The target is a bacterial plasmid stabilization protein.

Target sequence: MKIVFLESSAPDVAWFRFYYQSVFPDGARRAGLQFKALQTTLAANPYAGHPSDTGRDVRELFIPRTPFTLIYRVTPQQIEVLRLWDTRRGDTF

Starting nanobody, numbered sequentially along the chain: QVQLVESGGGSVQAGGSLRLSCAASGRSLRFYDMAWFRQAPGKERENVAVINWSGGRTYYAESVKGRFTISRDNAKNTVYLQMNSLKPEDTAVYYCAALFIGLTITTDESDYDYWGQGTQVTVSS

Predicted complex (target, then binder):
């Protein structure tokens, strides 16, 4: 199933890239591999994440060994990523 | 899906200049790191240059440093390769490639998700 990053995630993606460019560059290769693997898993199993308390039909899937979680929903056509949330910044998204 | 189409290739004499363009359709390049690769006859494909999503970081292969400049215009959804002081050894098919949400600059072609069809550059003596 196709994965689409919605406009709402754009600032999160910018932070995700900045984090691995400037804050924790030594982790960038591992995080990149984990992020690609997670997207492959999610595309094959759209319900791999856990239901979220933040909204109806919203799910959460943690990126292993990173502080980041995908906040997404499944539609008939595609998986829609709403947020890419750094959990250390709090629970708000 | 993003679709990439290269243009601007052709024949020039050594010392000349060319500007390659890579136009994207289907999606905005805003989330993509972009690269140029080239393949000369009988050789493996090699990285030429990389530019990250914001344009703030670039990489150049040693063989092209100081002669080639990669740039992007996200409003036009296009990436460019300005090639100056061209040499016969720059003769190759040039490919544009895109990497979705890259976290570090990479020159490994297996990391790139989407590829253009290529445009021929021929530099004669």
């Amino acid at each position: 199933m196709k994965i689409v990053f919605l406009e709402s995630s754009a600032p999160d993606v910018a932070w995700f890239r900045f984090y691995y460019q400037s804050v924790f560059p030594d982790g960038a290769r591992r995080a990149g591999l984990q992020f690609k693997a997670l997207q492959t898993t999610l595309a094959a199993n759209p319900y791999a994440g856990h239901p979220s308390d933040t909204g109806r039909d919203v799910r959460e899937l943690f990126i292993p060994r990173t502080p980041f979680t995908l906040i997404y929903r499944v539609t008939p056509q595609q998986i829609e990523v709403l947020r890419l949330w750094d959990t250390r910044r709090g629970d708000t998204f | 899906q993003v679709q990439l189409v290269e243009s601007g290739g052709g024949s020039v004499q050594a010392g000349g200049s060319l500007r390659l363009s890579c136009a994207a359709s289907g999606r905005s390049l805003r989330f993509y790191d972009m690269a140029w690769f080239r393949q000369a006859p009988g050789k493996e494909r090699e990285n030429v240059a990389v530019i990250n999503w914001s344009g703030g970081r670039t990489y150049y292969a040693e063989s092209v440093k100081g002669r080639f400049t990669i740039s992007r215009d996200n409003a036009k959804n296009t990436v460019y390769l300005q090639m100056n002081s061209l040499k016969p050894e720059d003769t190759a098919v040039y490919y544009c490639a895109a990497l979705f949400i890259g976290l570090t600059i990479t020159t490994d072609e297996s990391d790139y998700d989407y590829w253009g069809q290529g445009t021929q550059v021929t530099v004669s003596s």

All structures and binding effects here come from computation, not measurement.

## Round 1: Phe100Asp

Phe100Asp replaced a CDR3 ring that lay against target Phe5 and Gln39. After this mutation, the binder was predicted to bind about as before, and Phe100 stayed. Aspartate made no lasting contact, suggesting that the ring was dispensable.

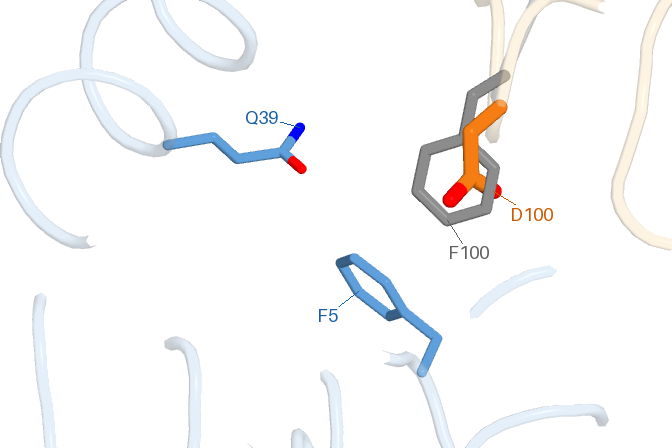
Phe100Asp beside target Phe5 and Gln39, with the old side chain gray, the new one orange and target residues blue. Throughout, dashed lines are the polar contacts of just the one model drawn; the description keeps to bonds found in a majority of the models.

## Round 2: Arg27Lys and Tyr32Lys

Lysines replaced two CDR1 residues: Arg27, which touched the like-charged target Lys2, and Tyr32, which grazed target Arg17. Once both were in place, the predicted interaction was severely undermined, and they were dropped. No reliable pose emerged. Binder Lys32 may have repelled target Arg17, but neither mutation was tested alone.

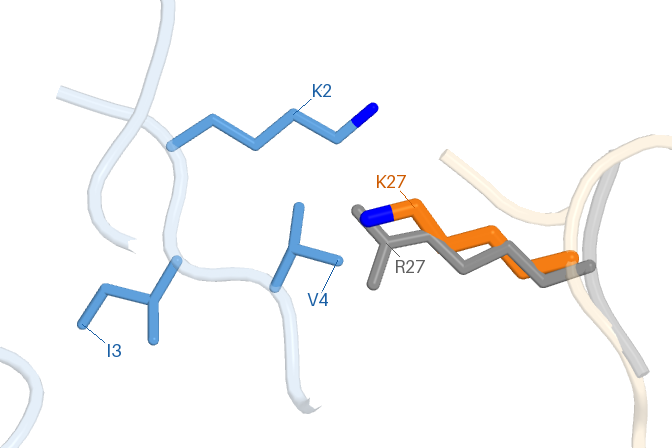
Arg27Lys overlaid on the earlier pose, near target Lys2, Ile3 and Val4.

## Round 3: Gly102Gln and Leu103Phe

These mutations enlarged CDR3 Gly102, which brushed target Arg17, and Leu103, which nestled among target Phe16, Arg17, Tyr20, Ala31 and Gly32. Relative to the best design so far, predicted binding deteriorated sharply, and neither was kept. The binder could not be placed reliably, perhaps because the added bulk crowded the target's helices.

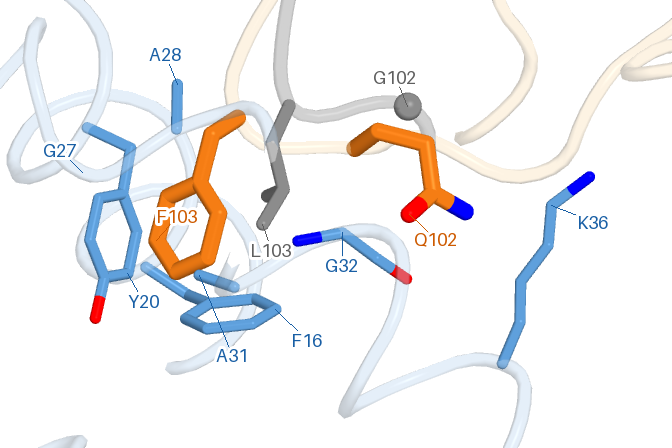
Gly102Gln and Leu103Phe overlaid on the earlier pose, near target Phe16, Tyr20 and Gly32.

## Round 4: Ile101Val and Leu103Ala

This pair trimmed binder Leu103 along with Ile101, which contacted target Phe5, Val13, Phe16 and Phe35. Put simply, the binder was predicted to stick less tightly, and the pair was discarded. Its pose was uncertain; the shorter side chains probably left hydrophobic space unfilled.

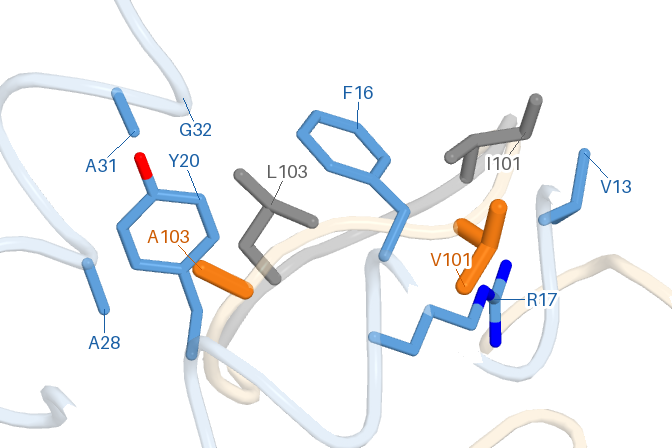
Ile101Val and Leu103Ala overlaid on the earlier pose, near target Val13, Phe16 and Tyr20.

## Round 5: Phe100Leu

Phe100Leu put an aliphatic side chain where the binder's ring met target Phe5 and Gln39. What it produced was tighter predicted binding, and it became the best design so far. Leu100 touched only target Phe5. Binder Trp53 gained contact with target Val13, a backbone hydrogen bond to target Arg17 passed from binder Phe31 to Gly102, and binder Arg57 left target Gln21. A smaller hydrophobic residue may have let the loops settle better.

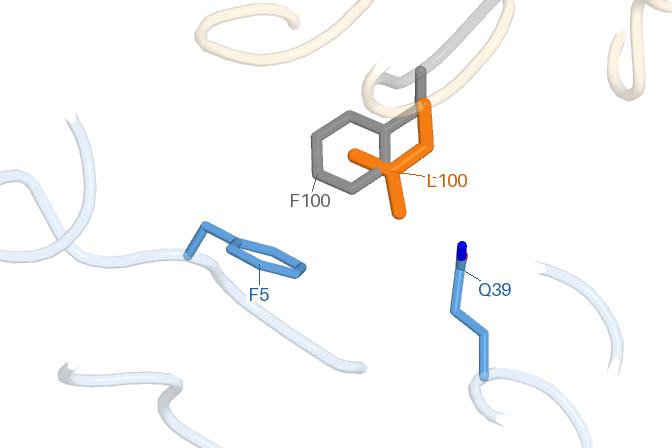
Phe100Leu beside target Phe5 and Gln39.

## Round 6: Leu103Thr

Leu103Thr changed the binder leucine now resting against target Phe16, Tyr20, Ala28, Ala31 and Gly32. Versus the best design so far, it was predicted to bind far worse and was rejected. No dependable pose was found. Threonine is probably too short and polar for this nonpolar pocket.

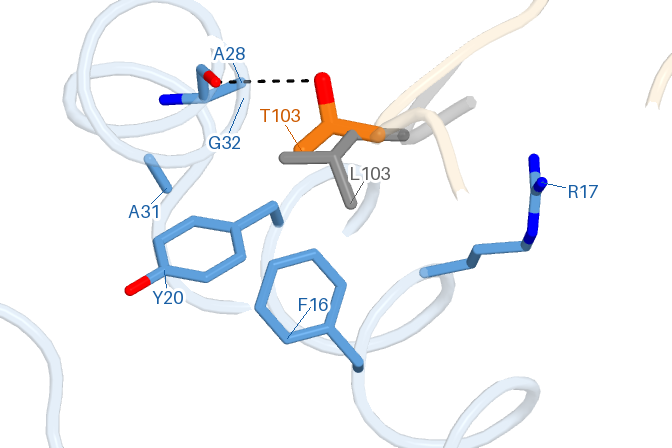
Leu103Thr among target Phe16, Tyr20, Ala28 and Ala31.

## Round 7: Phe31Val

Phe31Val removed the CDR1 ring covering target Phe5, Leu6, Ala10 and Val13. After this mutation, the binder was expected to bind far more loosely, so Phe31 stayed. The pose was unresolved; a short, branched valine presumably could not span the patch.

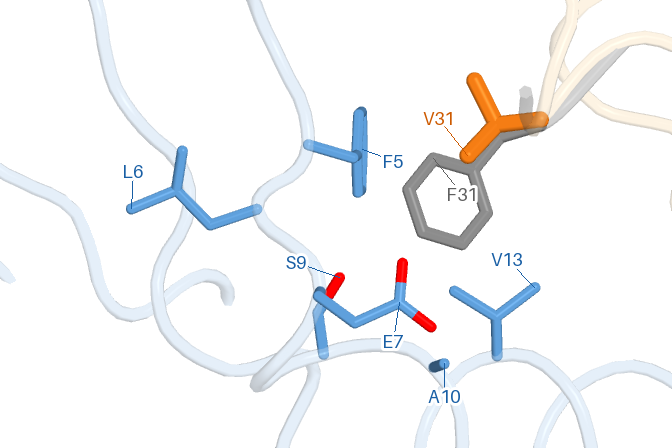
Phe31Val overlaid on the earlier pose, near target Phe5, Leu6, Ala10 and Val13.

## Round 8: Phe31Met

Phe31Met offered the same target patch a flexible side chain. Once it was made, the modelled interaction weakened, and it was dropped. Met31 retained only target Phe5 from that patch and formed a backbone hydrogen bond to target Arg17, while binder Trp53 lost target Val13 and Ala14. Methionine cost less than valine, suggesting that length partly substitutes for the ring.

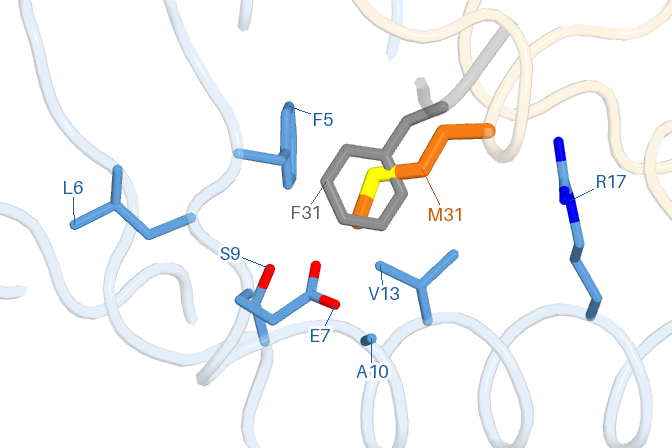
Phe31Met beside target Phe5, Ala10, Val13 and Arg17.

## Round 9: Ser110Asn

Ser110Asn altered a CDR3 residue with no persistent target contact. Relative to the best design so far, predicted binding was essentially unchanged, and serine stayed. Asparagine only skimmed target Lys36, apparently too lightly to matter.

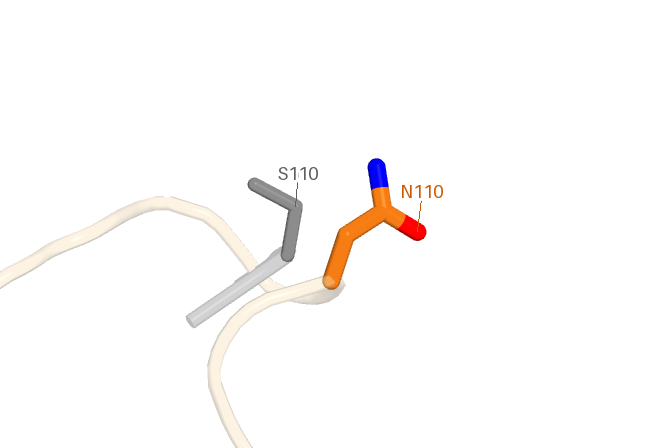
Ser110Asn, with no target residue near enough to draw.

## Round 10: Asp33Ile and Leu103Ile

Isoleucines replaced binder Asp33, which formed a salt bridge with target Arg17, and Leu103, in the pocket beside target Phe16 and Tyr20. Together they made the binder stick far less tightly in the prediction, and were discarded. No trustworthy pose remained. The lost charge pair, the altered branching in the pocket, or both could be responsible.

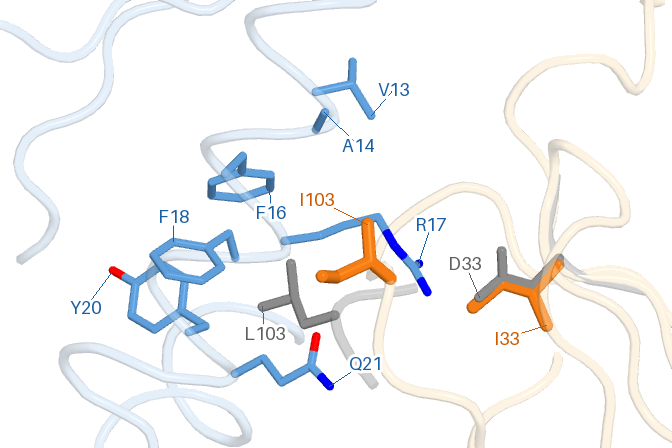
Asp33Ile and Leu103Ile overlaid on the earlier pose, near target Phe16, Arg17 and Tyr20.

## Round 11: Ile101Ser

Ile101Ser put a small polar residue where the binder met target Phe5, Val13, Phe16 and Phe35. The result was much weaker computed binding, so Ile101 stayed. The binder had no well-defined placement, probably because serine could not cover this largely aromatic surface.

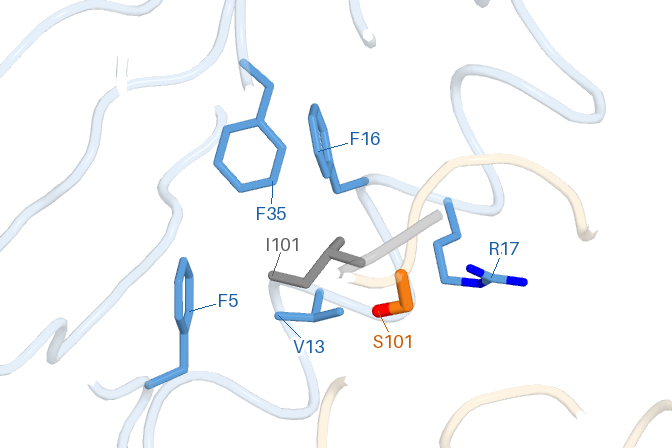
Ile101Ser overlaid on the earlier pose, near target Phe5, Val13, Phe16 and Phe35.

## Round 12: Gly102Tyr

Gly102Tyr added a ring to the binder residue whose backbone hydrogen-bonded to target Arg17. Versus the best design so far, it was predicted to bind far worse and was rejected. As with the glutamine-containing pair earlier, the pose was uncertain. The loop may need glycine's small size or backbone freedom.

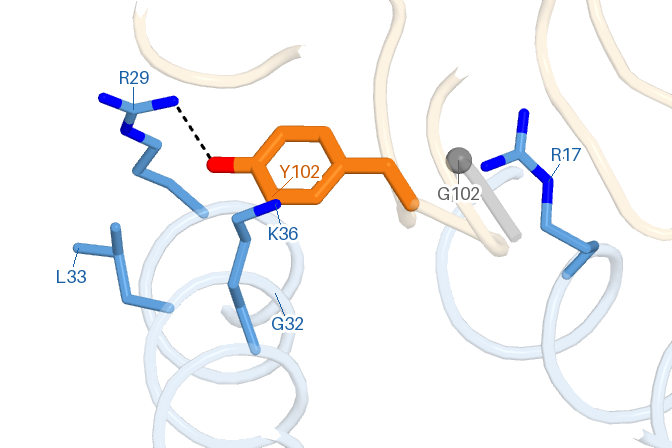
Gly102Tyr near target Arg17, Gly32, Leu33 and Lys36.

## Round 13: Ser54Asn and Tyr112Thr

Ser54Asn in CDR2 and Tyr112Thr in CDR3 changed residues that had no sustained target contact. After both mutations, the binder was predicted to bind tighter and became the best design so far.

Neither new residue engaged the target, but the pose shifted. Binder Arg27 hydrogen-bonded to the backbone of target Phe5, and the backbones of binder Phe31 and Ile101 bonded to target Arg17 and Gln39, respectively. Binder Asp33 lost its salt bridge, and binder Trp53 and Ile101 left target Val13. The benefit was presumably indirect and cannot be assigned to either mutation.

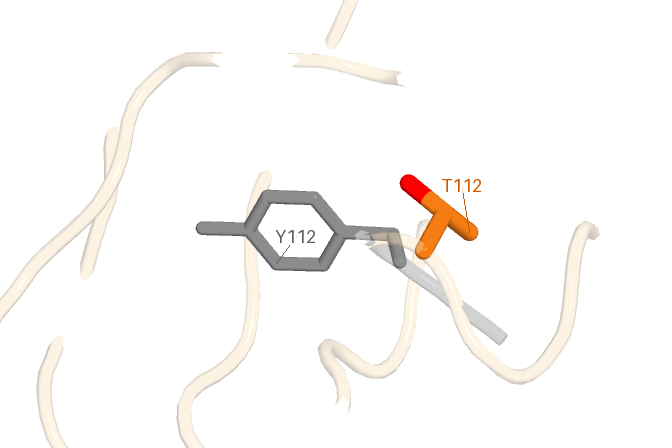
Tyr112Thr, with the old binder overlaid on the new pose and no target residue near enough to draw.

## Round 14: Phe31Tyr and Asp113Gln

These mutations changed binder Phe31, then against target Glu7, Ala10 and Val13, and binder Asp113, which held target Lys2 by a salt bridge and a backbone hydrogen bond. Once they were made, the predicted interaction was undermined, and both were dropped. Tyr31 touched target Ala10, Val13 and Ala14 and kept the backbone bond to target Arg17; Gln113 bonded to the backbone of target Ile3. Either losing the salt bridge or adding a hydroxyl at a nonpolar patch could explain the decline.

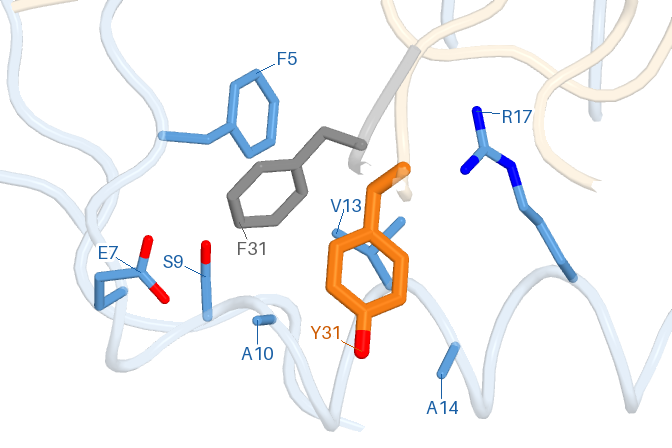
Phe31Tyr beside target Ala10, Val13, Ala14 and Arg17.

## Round 15: Ile101Val and Tyr114Val

Valines replaced binder Ile101, which touched target Phe5 and bonded to Gln39, and binder Tyr114, which leaned on target Lys2. Relative to the best design so far, predicted binding improved, and both were carried forward. Val101 kept those contacts and added target Phe35, while Val114 only grazed target Lys2. Binder Leu100 gained target Lys36 and Gln39, and binder Leu103 gained target Ala28, suggesting a better-seated CDR3. Valine's acceptability here hints that Leu103Ala drove the loss in round 4, although the pose had since changed.

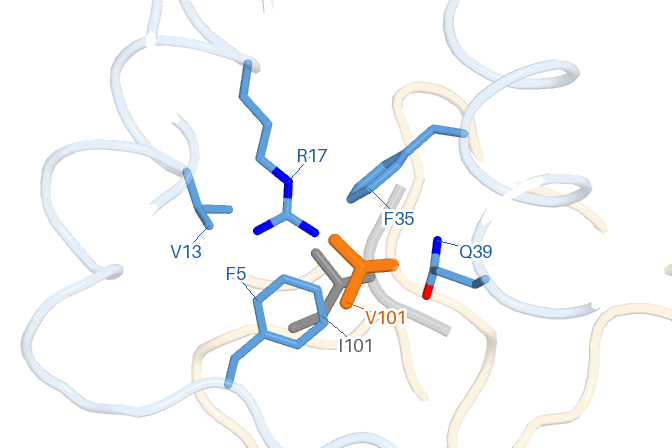
Ile101Val beside target Phe5, Phe35 and Gln39.

## Round 16: Thr104Asn and Asp111Gln

This pair changed binder Thr104, which had no stable target contact, and Asp111, which lay against target Lys36 in a salt bridge. Put simply, the binder was predicted to stick far less tightly, and neither was kept. Both new residues merely brushed target Lys36. Losing the charge pair is the likelier cause, though it was not isolated.

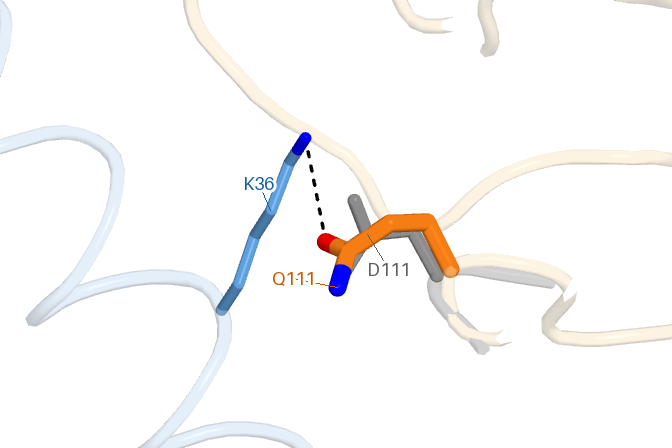
Asp111Gln beside target Lys36.

## Round 17: Trp53Tyr and Val101Ile

Trp53Tyr changed the CDR2 ring lying on target Arg17, and Val101Ile restored isoleucine against target Phe5 and Phe35. What they produced was tighter predicted binding, and both were kept. Each position retained its contacts; binder Val114 settled against target Lys2, and binder Gly102 lost its bond to target Arg17. These contacts do not clearly explain the gain.

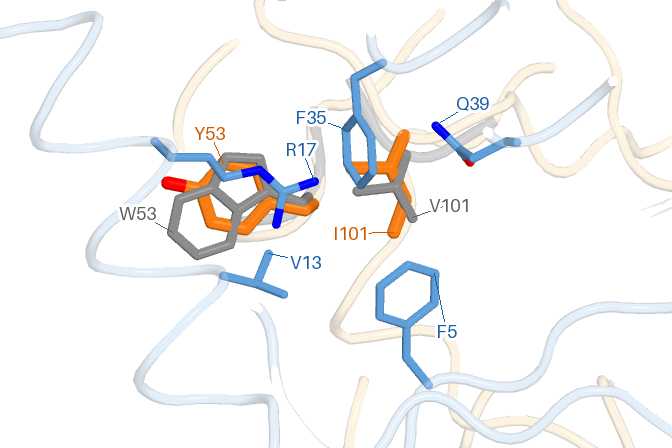
Trp53Tyr and Val101Ile near target Phe5, Arg17, Phe35 and Gln39.

## What the target favors

Round 17 gave the best design overall, predicted to bind far better than the start. It carried Trp53Tyr, Ser54Asn, Phe100Leu, Tyr112Thr and Tyr114Val.

Final sequence: QVQLVESGGGSVQAGGSLRLSCAASGRSLRFYDMAWFRQAPGKERENVAVINYNGGRTYYAESVKGRFTISRDNAKNTVYLQMNSLKPEDTAVYYCAALLIGLTITTDESDTDVWGQGTQVTVSS

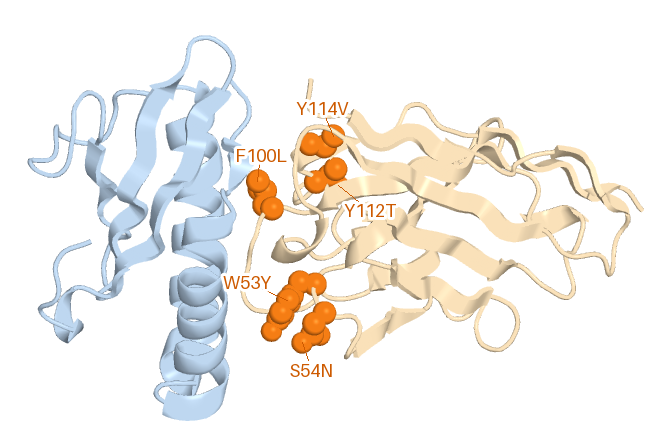
The final complex, with the target pale blue, the binder pale orange and side chains that differ from the start as orange spheres.

The predictions favor a hydrophobic core of three binder residues: Phe31 over target Phe5, Ala10 and Val13; isoleucine or valine at 101 against target Phe5 and Phe35; and Leu103 in the pocket by target Phe16 and Tyr20. Around it they favor leucine at 100, glycine at 102 and an aromatic ring at 53 against target Arg17.

They also favor keeping binder Asp111 and Asp113 opposite target Lys36 and Lys2, although each was only changed alongside another residue. Binder Arg30 paired with target Glu7 but was never varied. The clearest changes to avoid, by these predictions, are losing the ring at binder position 31, placing small polar residues at 101 or 103, and adding bulk at 102.